User: The target is 6-carboxy-5,6,7,8-tetrahydropterin synthase.

Target sequence: MFRITKEFHFSASHQLKDLPADHQCARLHGHNYIVEVELAGEELNEHGFVRDYHELAPLKRYIDDSFDHRHLNDVLGHDMVTAERLAKHFYDWCKERLPETSAVRVSETAKTWAEYRPAVQP

Starting antibody Fv, numbered sequentially along each chain: VH: QVQLVQSGAEVKKPGASVKVSCKAFGYISELSKSHWVRQAPGQGLEWVGWIKIYNGDTNYAQKFQGRVTMTRDTSISTAYMELSRLRSDDTAVYYCAREDVRWFSLPIWGQGTMVTVSS VL: DIQMTQSPSSVSASVGDRVTIACRASEIIGVELNWYQQRPGKAPQLLIYAASRLQSGVPSRFSGSGSGTDFTLTINSLQPEDFATYYCQQDFSSPWTFGGGTKLEIK

The predicted pose of the binder on its target:
Amino acid sequence: MFRITKEFHFSASHQLKDLPADHQCARLHGHNYIVEVELAGEELNEHGFVRDYHELAPLKRYIDDSFDHRHLNDVLGHDMVTAERLAKHFYDWCKERLPETSAVRVSETAKTWAEYRPAVQP
Amino acid sequence: QVQLVQSGAEVKKPGASVKVSCKAFGYISELSKSHWVRQAPGQGLEWVGWIKIYNGDTNYAQKFQGRVTMTRDTSISTAYMELSRLRSDDTAVYYCAREDVRWFSLPIWGQGTMVTVSS
Amino acid sequence: DIQMTQSPSSVSASVGDRVTIACRASEIIGVELNWYQQRPGKAPQLLIYAASRLQSGVPSRFSGSGSGTDFTLTINSLQPEDFATYYCQQDFSSPWTFGGGTKLEIK
């Protein structure tokens, strides 16, 4: 199994609205997000790659257009935009284009990571 | 239903400018880019540029850089394309189209605006 | 700039025929390829996006395939309304570029 990863960065705000209004985590706040996309394959293409990294350029454009310097509750239409939900969102987006997509990880603080990795089918 | 309605046909002389409008009806995300594509009589499709509705950022094909200006007025859901220093080879139908935010394709097109440049 | 080359430039066919139209990109574009139909005097209409995904409302006799640089639009069992010009278009990078078009004419 060969694996490759690429990181993407954006800054955005969110608010966890299901918390009580006087809770500190219920306030509007921002993060510098890191999105790490993992591609995996048993075989390499004719150039010795799982996938050429430049083929992820559409993901960079999606992030730059829709997420960077935005409020994530509005972007996703959801009151509780967690790192876990972002990881699944970007996984689904990548998997629809790149079948080698095996996982996406999202970090809000560079110290903690949420990963979406679907279960392996038997 | 989402619909794009463009301003009417224009006849211009060489050296003049033209400003075409594209009004959106129904809901379209502000994250969507408004594209402009032209088609000279009997010819194929040629991309002119896009404007991002949210913030007014633009991207123009090099051929039009310096002659095209794209703007929008979010209060009336309208995008504009202005082409200056018109030449006879600018005679074309000018289409606006809206980008799908997720897939980047152009699922929604205006009806087209014929711009004729003649002396 | 990514050049998009369509072939053939025109094709004559009869109702009921199967037609294929090819599109080649000058650089690898993954699956970032769209197909449009344009009837005379009308705006283009999206048929296929992301190389193979059928746009809502488009008949299932249309299909797209390919990835990387080589792409194909297939129309199975042509209908009278399918006689039009077809364009491929890449959305991988600016500037957005279209193929030269393929005119499908009745035989």

Advisor: All structures and outcomes here are computed rather than measured, with each mutation judged by how a model scores the predicted interface.

User: The first round pairs heavy R102L with light D91Y. Heavy R102 lies against target W93, salt-bridges to E96 and makes backbone hydrogen bonds with W93 and R97. Light D91 has a backbone hydrogen bond with target R61. What happens?

Advisor: Predicted affinity falls sharply, so the start remains the reference. The antibody cannot be placed reliably, leaving its contacts unknown. Leucine may offer too little reach, or tyrosine too much bulk, but their effects cannot be separated.

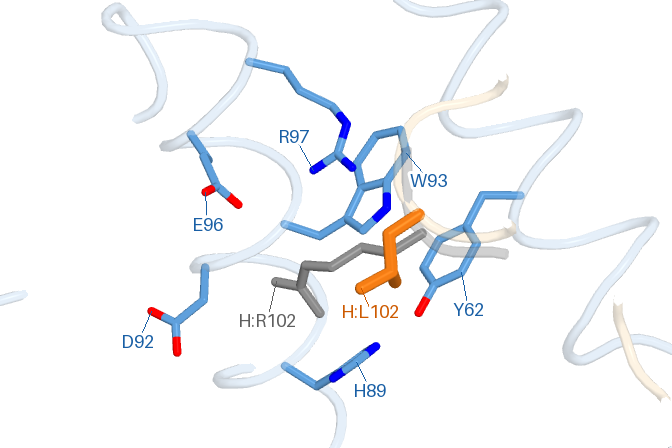
Heavy R102L near target W93, E96 and R97, with the old side chain gray, the new one orange and target residues blue. These views use one predicted model apiece and draw its polar contacts as dashes; only those that persist from model to model count as bonds in the text.

User: What about light F92I? This CDR-L3 phenylalanine rests against target H54, E55 and P58, with a backbone hydrogen bond to R61.

Advisor: The variant is inferior by the score and is dropped. Isoleucine keeps the backbone bond and target P58 but loses H54 and E55. A broad ring probably spans this stretch of helix better than a short, branched side chain.

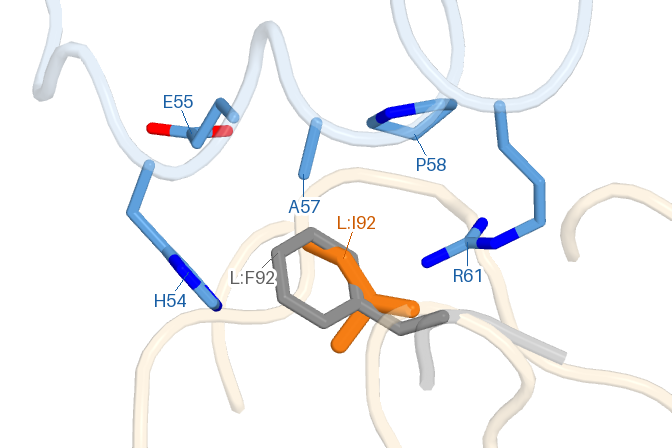
Light F92I beside target H54, E55, P58 and R61.

User: Next come light P95R and W96Y together. The proline has no lasting target contact, while the tryptophan leans on target R61.

Advisor: Predicted affinity rises, and both mutations enter the reference. Light R95 makes no stable contact and Y96 only grazes target R61, but light S93 gains a backbone hydrogen bond to that arginine. The pair may let CDR-L3 settle more favorably, though neither mutation can be credited alone.

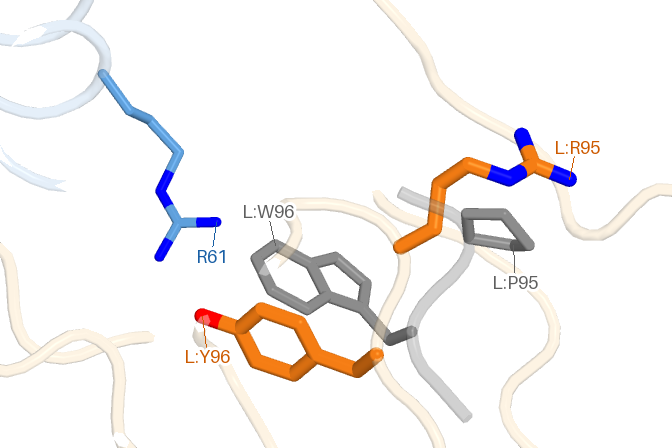
Light P95R and W96Y with target R61.

User: How does heavy E30Q fare? The glutamate, in CDR-H1, forms a salt bridge with target R70.

Advisor: The score is about level, so the reference keeps glutamate. Neutral glutamine loses the bridge and finds no regular partner. That ion pair seems to contribute little, perhaps because water competes for both charges.

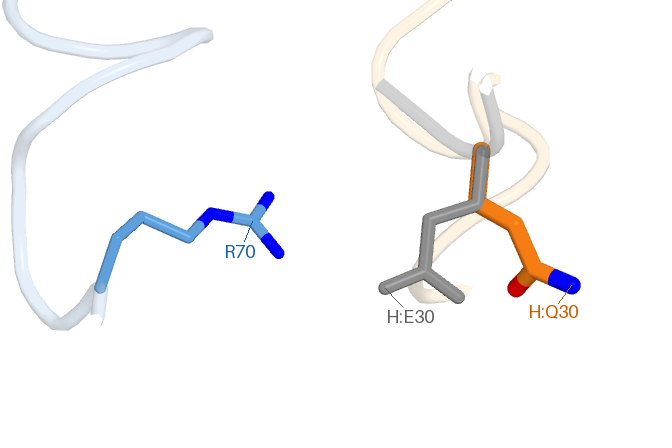
Heavy E30Q near target R70.

User: And heavy Y54L, in CDR-H2? The tyrosine lies against target R70 and hydrogen-bonds to it.

Advisor: Predicted affinity hardly moves, and the reference stands. Leucine still touches target R70 without the hydrogen bond, while heavy K52 loses its salt bridge to target D65. Neither polar interaction appears decisive.

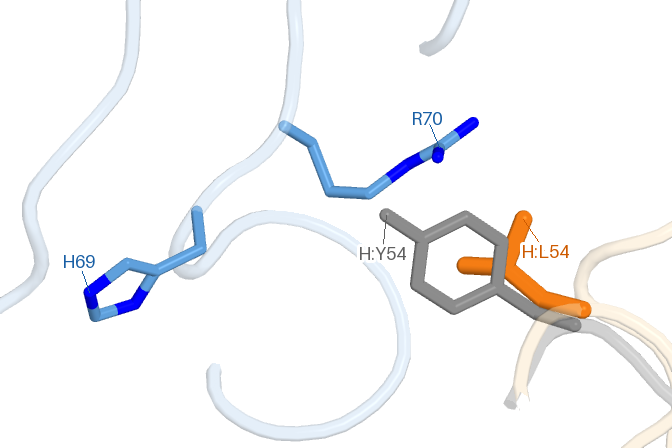
Heavy Y54L beside target H69 and R70.

User: Light S52K changes a CDR-L2 serine that has no consistent contact with the target. What follows?

Advisor: The two designs are comparable by the score, and serine stays. Lysine does not engage the target either, so its charge presumably sits too far away to matter.

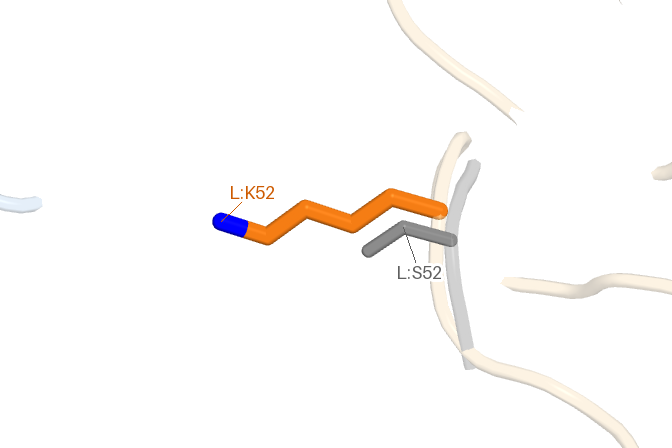
Light S52K, with no target residue near enough to show.

User: What does heavy R102Y do? This is the CDR-H3 arginine that touches target W93, pairs with E96 and makes backbone bonds with W93 and R97.

Advisor: It is superior by the score and becomes the reference. Tyrosine preserves the backbone bonds, fits against target Y62, W93 and E96, and hydrogen-bonds to E96. The salt bridge thus looks dispensable. A ring with a polar tip probably suits both the aromatic patch and its acidic neighbor. The earlier leucine offers neither feature, although its accompanying mutation clouds that comparison.

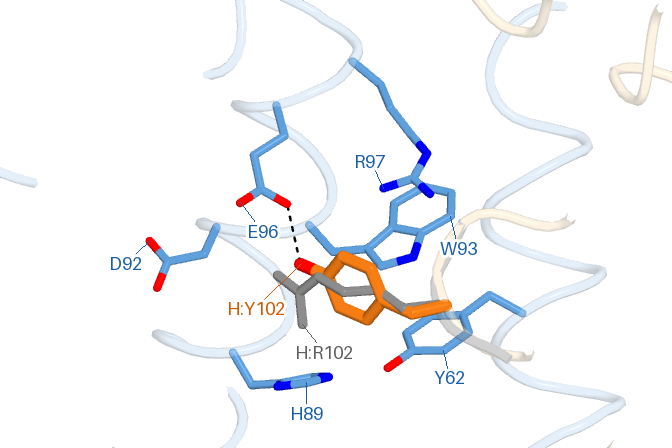
Heavy R102Y among target Y62, H89, W93, E96 and R97.

User: The next round is light S94D. In the reference, this serine sits against target R61.

Advisor: Predicted affinity is essentially unchanged, and the mutation is not carried forward. Aspartate still touches target R61 but forms no salt bridge, and light F92 loses its backbone bond to that residue. Any charge attraction may be offset by the lost bond.

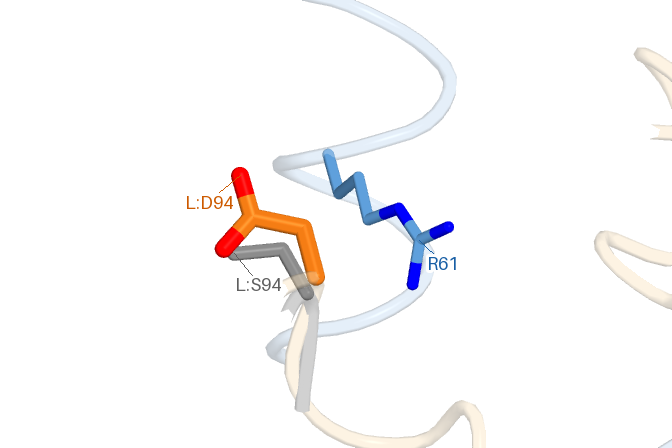
Light S94D next to target R61.

User: How about light I28S, where the CDR-L1 isoleucine contacts target E55?

Advisor: It roughly ties with the reference, which retains isoleucine. Serine hydrogen-bonds to target E55, apparently exchanging a packing contact for a polar one of similar worth.

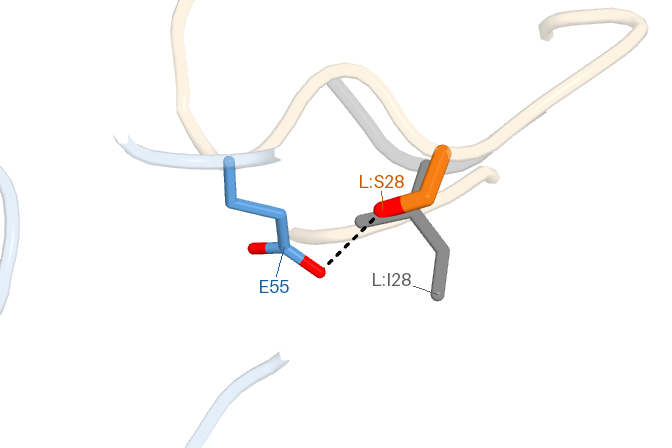
Light I28S beside target E55.

User: Now heavy F104I comes with light D91Q. The phenylalanine nestles against target R61, Y62 and W93, and the aspartate has its backbone bond with target R61.

Advisor: Predicted affinity falls steeply, and both are discarded. Heavy I104 merely brushes target W93, and light Q91 scarcely reaches target R61. Heavy Y102 also loses target Y62.

Heavy L31, K52 and Y102 gain contacts with target V75, D65 and H89, respectively, and heavy K33 and E99 no longer sit close to like charges on the target, but this does not compensate. The scattered changes suggest a shifted interface. Losing the ring could be responsible, as could replacing light D91, which is altered in both steep declines so far.

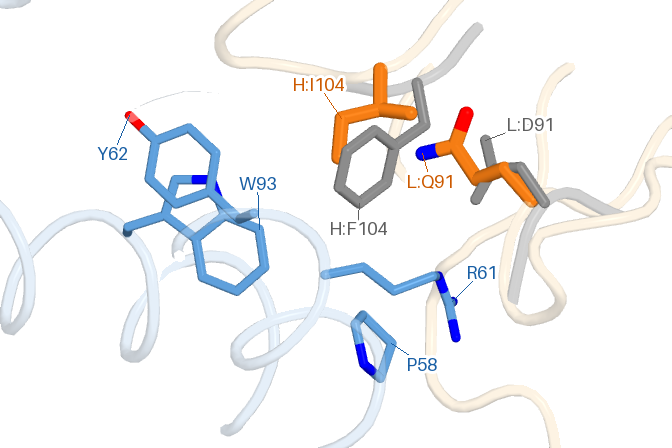
Heavy F104I and light D91Q with target P58, R61, Y62 and W93.

User: What happens with light S94E, at the serine touching target R61?

Advisor: There is no appreciable change by the score, so serine remains. Like aspartate, glutamate contacts target R61 while light F92 loses its backbone bond. Light R53 also slips off target E96. An acid of either length seems to bring no net benefit here.

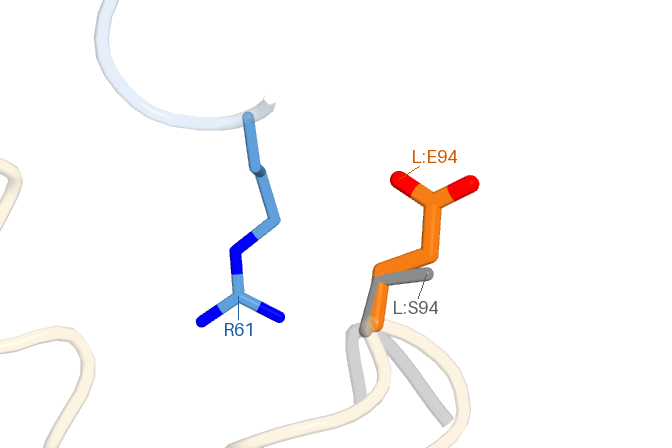
Light S94E next to target R61.

User: And heavy L31I? The CDR-H1 leucine rests on target S66 and R70.

Advisor: Predicted affinity holds steady, leaving the reference as it is. Isoleucine meets the same residues, suggesting that this spot tolerates either branching pattern.

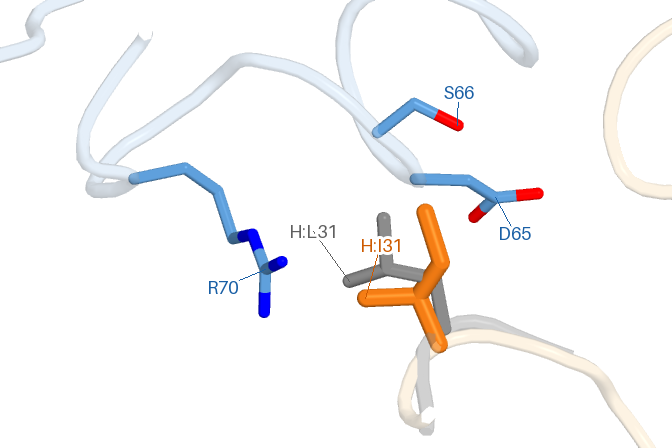
Heavy L31I near target D65, S66 and R70.

User: Light E32F replaces a CDR-L1 glutamate that touches target P58 and salt-bridges to R97. How does it compare?

Advisor: Predicted affinity rises, and phenylalanine joins the reference. Its ring lies against target P58, W93 and R97, while heavy Y102 gains contact with target H89. Covering the proline and tryptophan probably outweighs the lost salt bridge, and arginine can also interact favorably with an aromatic face.

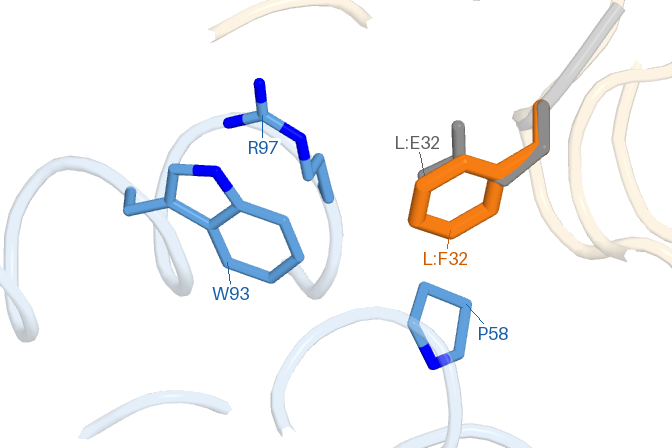
Light E32F with target P58, W93 and R97.

User: What about the neighboring light V31I? The valine contacts target R97.

Advisor: It is neither clearly superior nor inferior by the score, so valine stays. Isoleucine maintains that contact, while light R53 loses touch with target E96. The extra carbon appears to add little.

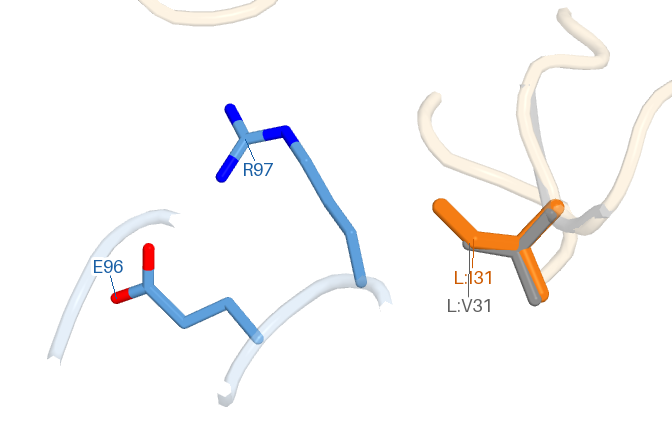
Light V31I beside target E96 and R97.

User: Which design ranks highest overall, and what does this target want from a binder?

Advisor: The best carries heavy R102Y and light E32F, P95R and W96Y. It is far superior to the start by the score, and its interface is predicted with confidence.

Final sequence: VH: QVQLVQSGAEVKKPGASVKVSCKAFGYISELSKSHWVRQAPGQGLEWVGWIKIYNGDTNYAQKFQGRVTMTRDTSISTAYMELSRLRSDDTAVYYCAREDVYWFSLPIWGQGTMVTVSS VL: DIQMTQSPSSVSASVGDRVTIACRASEIIGVFLNWYQQRPGKAPQLLIYAASRLQSGVPSRFSGSGSGTDFTLTINSLQPEDFATYYCQQDFSSRYTFGGGTKLEIK

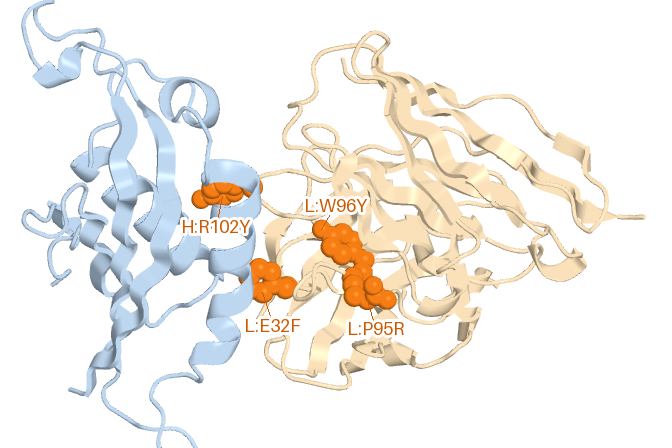
The whole final complex, with the target pale blue, the binder pale orange and side chains that differ from the start as orange spheres.

The predictions favor aromatic side chains over the helical surface around target P58, Y62, W93 and R97. Tyrosine at heavy 102 and phenylalanine at light 32 each outperform a salt-bridging residue, and phenylalanine at light 92 reaches target H54 and E55 where isoleucine does not. They also favor backbone hydrogen bonds between light 91 to 93 and target R61, seen with light R95 and Y96 as a pair.

The substitutions tried at heavy 30, 31 and 54 and light 28, 31, 52 and 94 make little difference. The predictions argue against a smaller aliphatic residue at light 92. They also caution against one at heavy 102 or 104, and against replacing light D91, though that evidence comes only from paired mutations.